Target, a STAS/SEC14 domain-containing protein: MTITQSDRSTGDILGFVVSGDVTKADYEVLTPAVEAAVEEHGEVKLMLDLTDFRWEKVGAWGADLRFGHEFHEKVARMAIVGHKKWEEGLAHLASPFYAREAAYFEDEDAAWAWLRS

Starting design, a 92-residue minibinder: HYIRRLKKRIKQLKTIIRLDKILLRNIKNFFRFLKRLIREAKAAGEEAPDELADYIEMEADYKAYYKFTQQHLKDAKEELVEVKAALEEAEN

Predicted complex (target, then binder):
């Protein structure tokens, strides 16, 4: 059960692979990485691979809100990669609270191509 | 110093309130989306597949998250009232 940064991350585009249940501790990985990229680039784009994501635990909700409050104008695009129908709804939930623009993809390569465009 | 801190907190709270309202609206839209998925699964005559159970569990969890966010918004609004009153007292 982890969030890990993708090796495909480059420049102002950060990828994260989410597996299992998201906890408060997972934001201790996500938030510093995004903060550092925002400091370097001013604005970032995110890829979230939710293929093996299960759910977010209650203990993470505070960190989740703080993430949105801190980065609401700093994330230009968020690509959500998954294969479950409900995951498409997360892209709708994400904009504009978490990212200016959000989109859902079943193909990871398509997601990366959209973030680079 | 004290007045400057109060003014900064007021700006923070106003931003928090605006963003929490946006999130509450997005969660409601997500509820609508989940309800549509549940209705479509039932209309297709699907026996309770794992995906349908996932939708039902997620609706319940997102209702709880909605209430959590509502409470956060309420707390922010109450603090804003308190900080504004403190600023008025400090400036008079």
């Amino acid at each position: 059960m982890t969030i890990t940064q993708s090796d495909r991350s480059t420049g102002d585009i950060l990828g994260f692979v989410v597996s299992g249940d998201v906890t408060k501790a997972d934001y201790e990985v996500l938030t510093p990485a995004v903060e550092a990229a925002v400091e370097e680039h001013g604005e970032v784009k995110l890829m979230l691979d939710l293929t093996d994501f299960r759910w977010e635990k209650v203990g993470a909700w505070g960190a989740d809100l703080r993430f949105g409050h801190e980065f609401h104008e700093k994330v230009a695009r968020m690509a959500i990669v998954g294969h479950k129908k409900w995951e498409e709804g997360l892209a709708h939930l994400a904009s504009p609270f978490y990212a200016r623009e959000a989109a859902y993809f079943e193909d990871e390569d398509a997601a990366w191509a959209w973030l680079r465009s | 110093h004290y007045i400057r801190r109060l003014k900064k907190r007021i700006k923070q709270l106003k931003t928090i309130i605006r963003l929490d309202k946006i999130l509450l609206r997005n969660i409601k839209n997500f509820f609508r989306f989940l309800k549509r998925l549940i209705r479509e699964a039932k209309a297709a005559g699907e026996e309770a597949p794992d995906e349908l159970a996932d939708y039902i569990e997620m609706e319940a969890d997102y209702k709880a998250y909605y209430k959590f966010t509502q409470q956060h918004l309420k707390d922010a609004k109450e603090e804003l009232v308190e900080v504004k009153a403190a600023l008025e007292e400090a400036e008079n």

Two binder helices cover a largely hydrophobic site. Helix 1 runs from target His69 and Phe97 past Leu93 to Trp86, while helix 2 meets target Trp86, Trp55, Trp61 and Leu65. None of these binders was made or assayed, so structures and outcomes alike are predictions. Each mutant edits the current lead, the best binder so far.

## Mutant 1

What does Leu19Lys/Leu37Met, in helix 1, do to the starting design?

Result: Predicted affinity falls. Lys19 keeps leucine's contacts with target His69, His72 and Phe97 and adds a hydrogen bond to the His69 backbone, while Met37 loses target Trp86. A charge beside aromatic rings may be costly to bury, but either edit could be responsible.

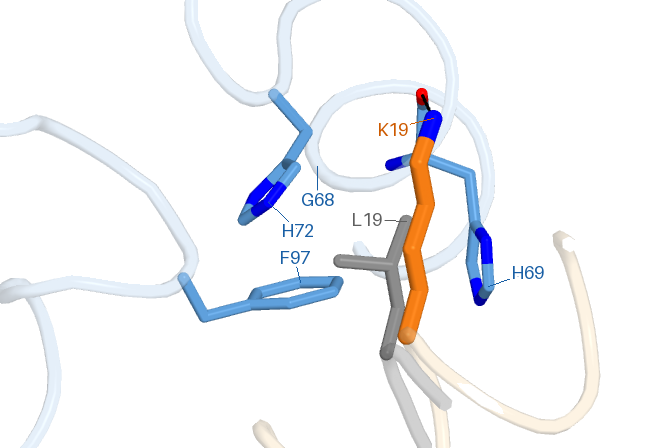
Leu19Lys beside target His69, His72 and Phe97, with the old side chain gray, the new orange and target residues blue. Throughout, dashed lines are the polar contacts of just the one model drawn; the discussion ignores those that don't recur across predictions.

## Mutant 2

How does Ile22Met/Asn26Phe, midway along helix 1, fare?

Result: The pair is expected to reduce affinity. Met22 still touches target Pro96. Phe26 lies against target Leu90, Leu93 and Ala94 but gives up asparagine's hydrogen bonds to the backbone of target Leu93 and Ser95, possibly leaving those polar groups without partners.

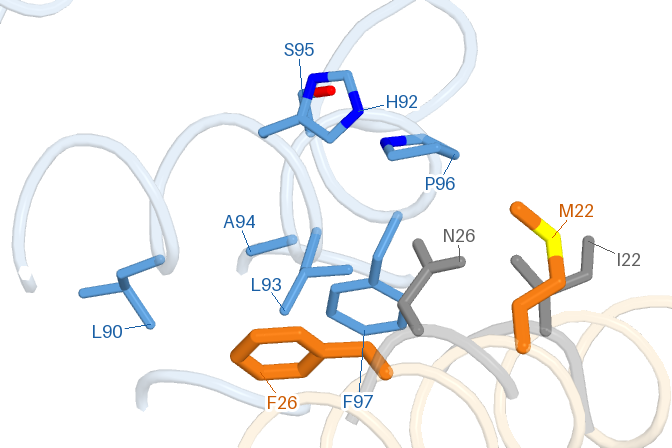
Ile22Met/Asn26Phe near target Leu90, Leu93, Ser95 and Pro96.

## Mutant 3

What follows from Ala64Leu in helix 2?

Result: Predicted affinity barely moves. Both side chains rest on target Trp61, and the larger one finds no further partner.

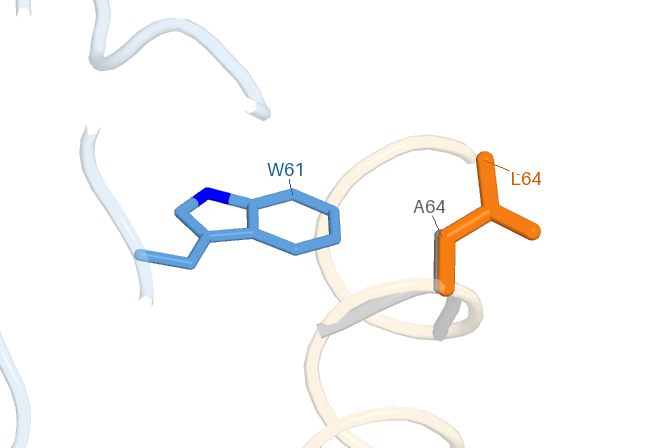
Ala64Leu beside target Trp61.

## Mutant 4

What if Glu51Trp replaces a helix 2 charge with a ring?

Result: Computed binding stays about level. Glutamate only grazes target Lys85, whereas tryptophan meets target Trp86. This contact may be too peripheral to matter.

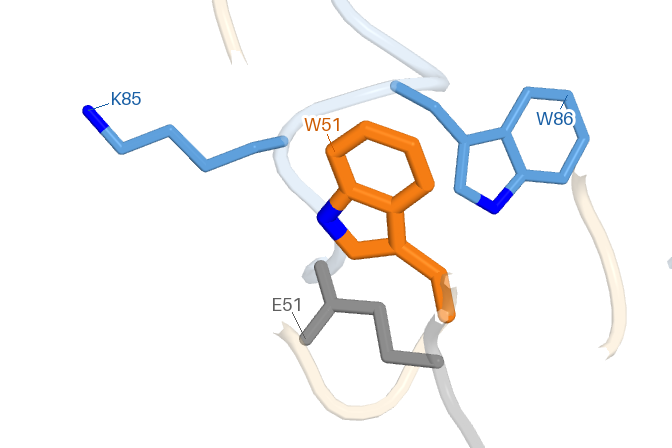
Glu51Trp near target Lys85 and Trp86.

## Mutant 5

How does helix 1 take Leu37Phe?

Result: Little change in affinity is expected. The ring keeps leucine's contact with target Lys85 and loses target Trp86, suggesting that the latter contact is dispensable here.

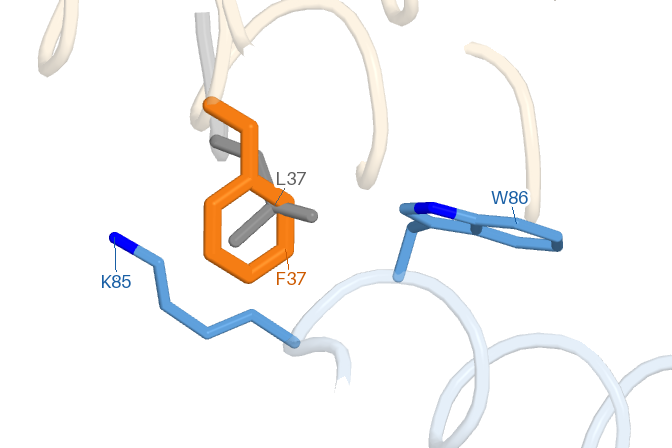
Leu37Phe beside target Lys85 and Trp86.

## Mutant 6

What does an aromatic ring, through Leu19Tyr, do?

Result: Predicted binding is about the same. Tyrosine leaves target His69 but stays against His72 and Phe97, so either bulky, uncharged side chain seems to suit these rings.

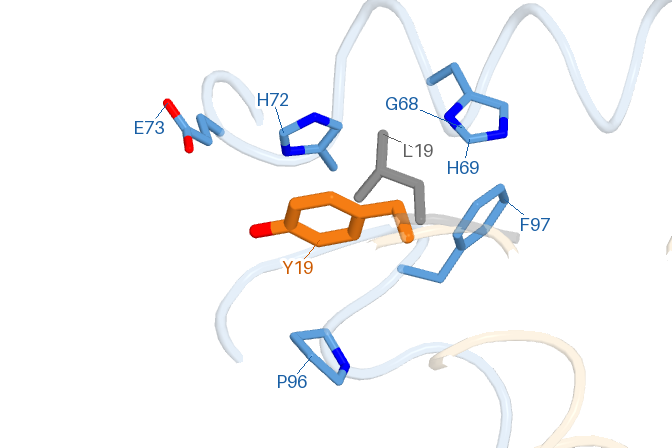
Leu19Tyr with target His69, His72 and Phe97.

## Mutant 7

What should we expect of Asp20Tyr/Phe33Ser in helix 1?

Result: Predicted affinity falls sharply. In the current lead, Asp20 hydrogen-bonds to target His69 and Phe33 covers target Gly89. The mutant cannot be placed reliably, so its contacts are unknown, and losing either interaction could matter.

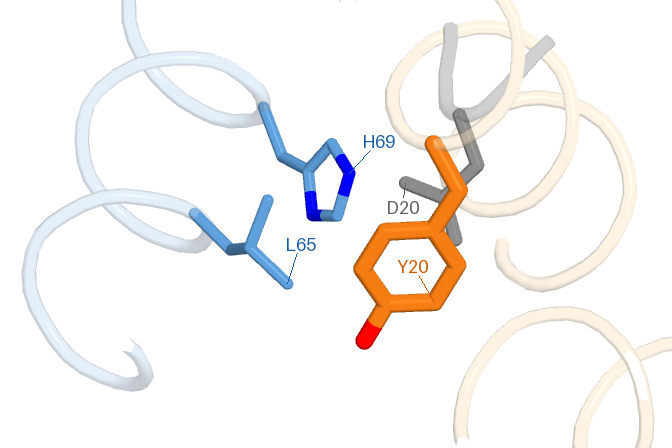
Asp20Tyr, laid onto the earlier design's pose, near target Leu65 and His69.

## Mutant 8

What happens when Phe33Trp enlarges the ring?

Result: The edit is computed to be roughly neutral. Tryptophan still covers target Gly89, reaches Glu88 and His92, and hydrogen-bonds to the target Lys85 backbone. The contacts do not explain why these additions bring no gain.

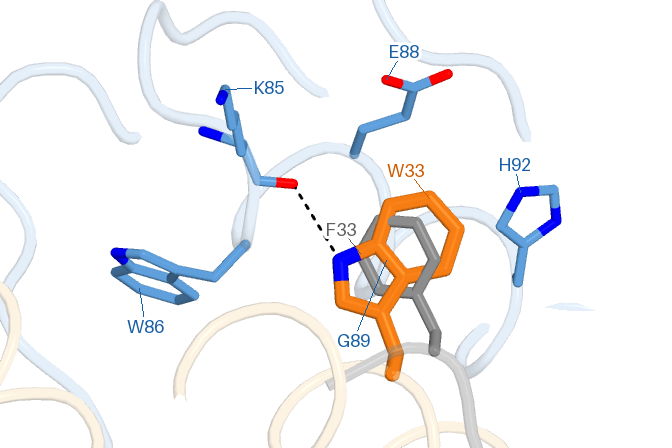
Phe33Trp among target Lys85, Glu88, Gly89 and His92.

## Mutant 9

What comes of shortening a helix 2 side chain with Met58Thr?

Result: Predicted affinity rises, and this mutant becomes the current lead. Methionine spans target Trp55 and Trp86, while threonine touches only Trp86. Elsewhere, binder Asp54 gains a hydrogen bond to target Trp86, and binder Ile27 and Tyr62 meet target Leu93 and Leu90, respectively. A compact side chain may let the helices settle closer.

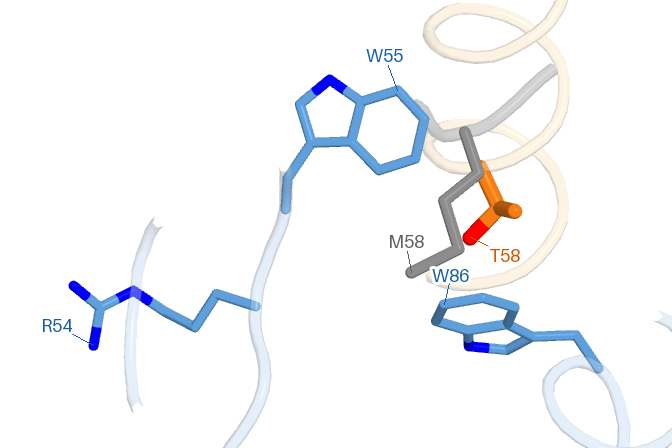
Met58Thr with target Trp55 and Trp86.

## Mutant 10

One turn along, what does Tyr62Leu do?

Result: Expected affinity holds about steady. Leucine retains target Trp55 but loses Leu90 and Leu93, so tyrosine's longer reach appears unnecessary.

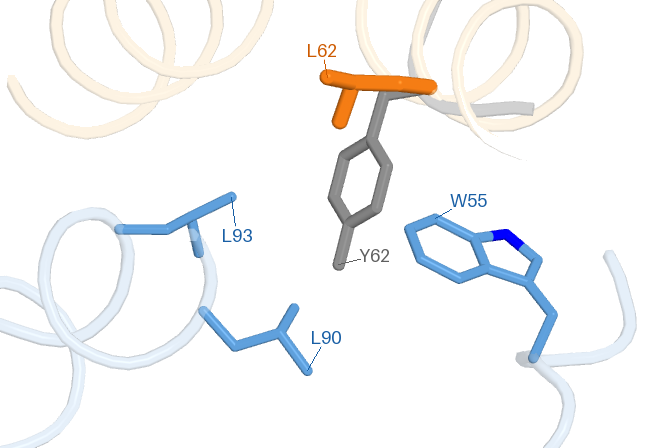
Tyr62Leu near target Trp55, Leu90 and Leu93.

## Mutant 11

How does His72Tyr, in the binder's helix 2, compare?

Result: It is predicted to boost binding and joins Met58Thr in the current lead. Histidine touches only target Leu65, whereas tyrosine also reaches target His69. The larger ring plausibly shields more of this patch from water.

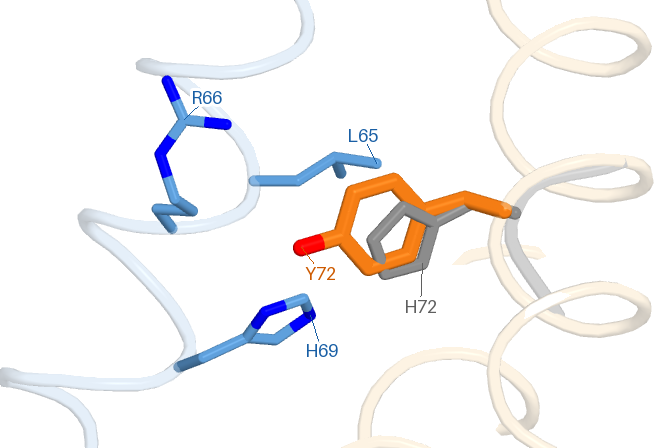
His72Tyr beside target Leu65, Arg66 and His69.

## Mutant 12

What about Leu23Trp/Tyr65His, one edit in each helix?

Result: The pair is computed to be strongly unfavorable. Trp23 keeps target Phe97 but trades Leu93 for Tyr98. His65 stays on target Trp61 without tyrosine's hydrogen bonds to target Asp64 and Tyr98. Binder Asp54 and Thr58 also lose target Trp86, suggesting a wider shift that either edit could cause.

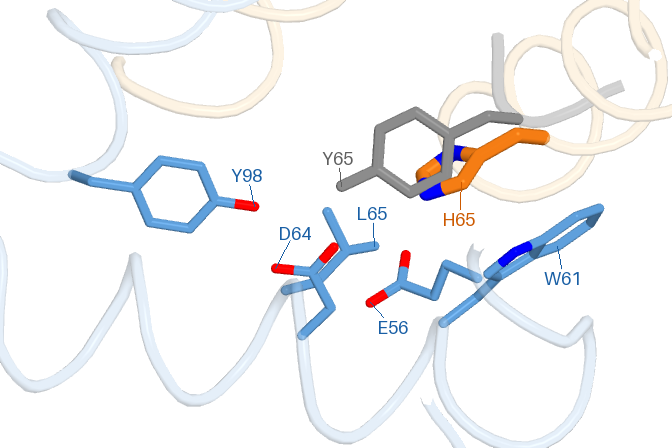
Tyr65His with target Trp61, Asp64 and Tyr98.

## Mutant 13

Where does Leu34Trp/Phe68Leu, enlarging one side chain and shrinking another, leave us?

Result: It is predicted to diminish binding greatly. Beforehand, binder Leu34 just brushes target Trp86, and binder Phe68 lies across target Trp61, Gly62 and Leu65. No trustworthy complex emerges for the mutant, so crowding at 34 and lost coverage at 68 remain guesses.

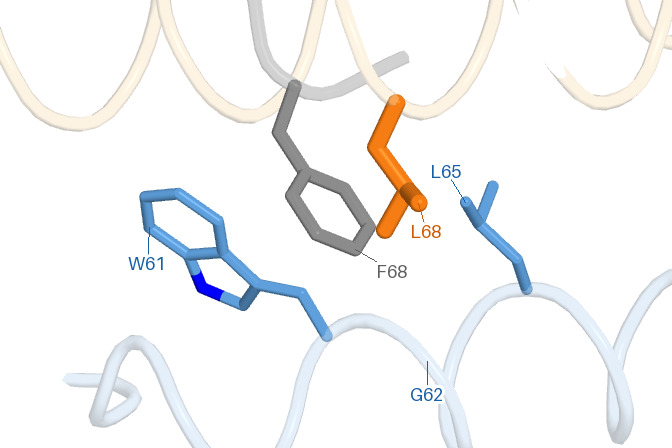
Phe68Leu near target Trp61, Gly62 and Leu65.

## Mutant 14

What does Ile27Leu/Asp61Arg, an isomer swap with a charge reversal, bring?

Result: The pair is expected to enhance affinity, and both edits enter the current lead. Binder position 27 still touches target Leu93, and position 61 target Trp55, while binder Phe30 loses Leu93. Arginine can pair well with a tryptophan ring, but the contacts neither explain the gain nor single out an edit.

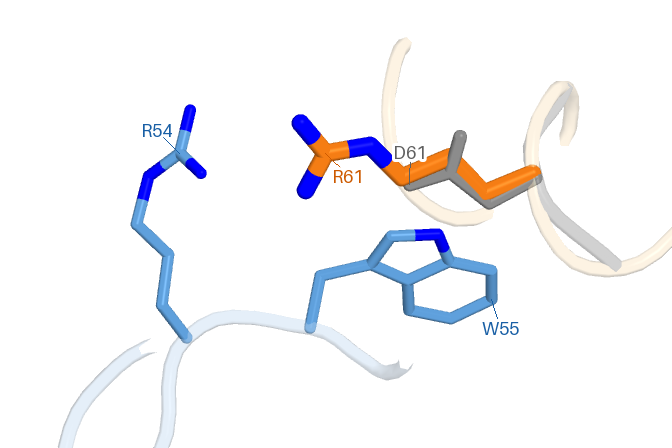
Asp61Arg beside target Arg54 and Trp55.

## Mutant 15

How does Asp20Lys/Leu23Val play out in helix 1?

Result: Predicted affinity falls steeply. Lys20 still hydrogen-bonds to target His69 and adds Leu65, but binder Tyr72 loses His69. Val23 keeps target Phe97 and loses Leu93. The histidine may prefer an acidic partner, or valine may be too short.

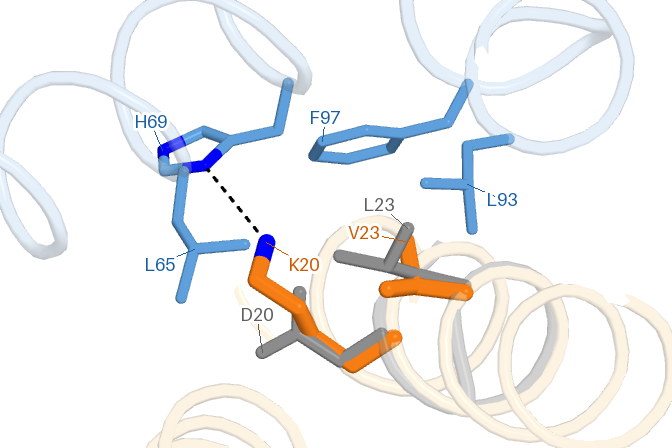
Asp20Lys/Leu23Val with target Leu65, His69, Leu93 and Phe97.

## Mutant 16

What if Thr58Val exchanges a hydroxyl for a methyl?

Result: Modelled affinity hardly changes. Valine also rests on target Trp86, although binder Asp54 loses its hydrogen bond there and its salt bridge to target Lys84. Compact shape at 58 therefore seems more important than those polar links.

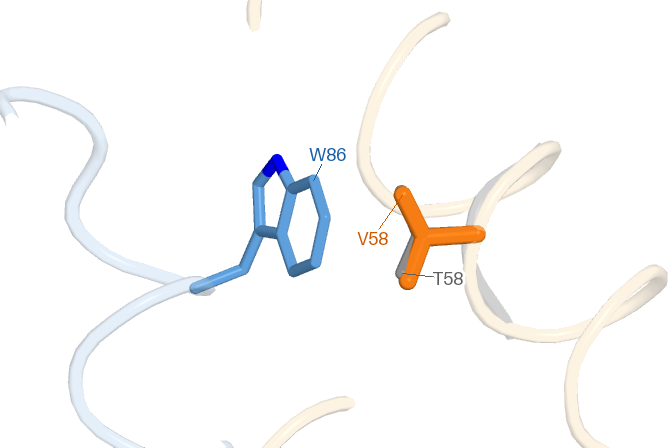
Thr58Val beside target Trp86.

## Mutant 17

What does removing a hydroxyl with Tyr62Phe do?

Result: Binding is predicted to stay much the same. Phenylalanine keeps target Leu90 and Leu93 and adds Trp86, so the hydroxyl apparently contributes little on this nonpolar surface.

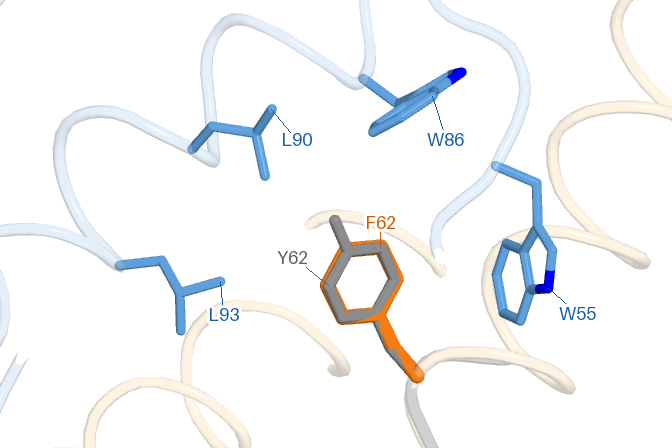
Tyr62Phe among target Trp86, Leu90 and Leu93.

## Mutant 18

How does Leu19Ser/Thr69Phe, spanning both helices, fare?

Result: It is expected to reduce affinity substantially. Ser19 keeps target His69 but loses His72 and Phe97. Phe69 presses on target Trp61 and Leu65, where threonine scarcely reaches Leu65. Lost nonpolar contact at 19 or crowding at 69 could be the cause.

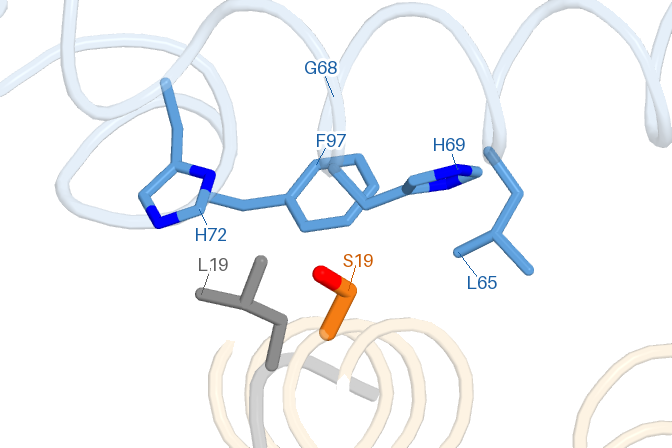
Leu19Ser near target His69, His72 and Phe97.

## What the target wants

The best design carries Ile27Leu/Met58Thr/Asp61Arg/His72Tyr and is predicted to bind far better than the start.

Its sequence: HYIRRLKKRIKQLKTIIRLDKILLRNLKNFFRFLKRLIREAKAAGEEAPDELADYIETEARYKAYYKFTQQYLKDAKEELVEVKAALEEAEN

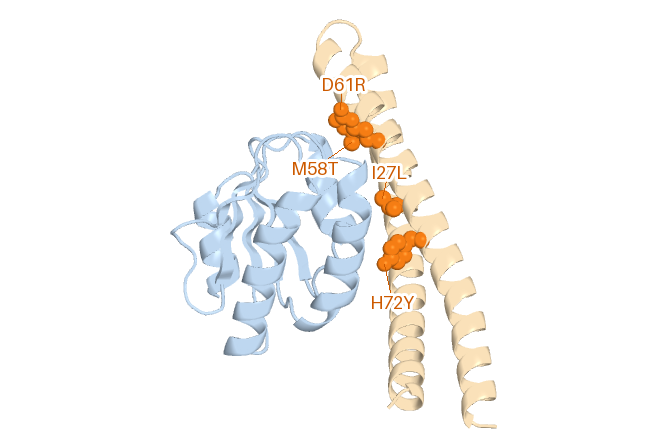
The final complex, with the target pale blue, the binder pale orange and side chains that differ from the start as orange spheres.

On helix 1, the predictions favor leucine or tyrosine at 19 against target His72 and Phe97, and a large ring at 33 over target Gly89. They also favor keeping Asp20 for target His69, Leu23 for target Leu93 and Phe97, and Asn26 for the target backbone, though that evidence comes from paired edits.

On helix 2, the clearest preferences are compact threonine or valine at 58 against target Trp86, and tyrosine at 72 across target Leu65 and His69. Paired edits support keeping binder Tyr65 and Phe68 around target Trp61, and adopting Arg61 together with Leu27.

The predictions argue against combinations that shrink the binder's nonpolar anchors or replace its hydrogen-bonding residues at 20, 26 and 65. Extra bulk at 33, 37, 51 or 64 brings no computed benefit.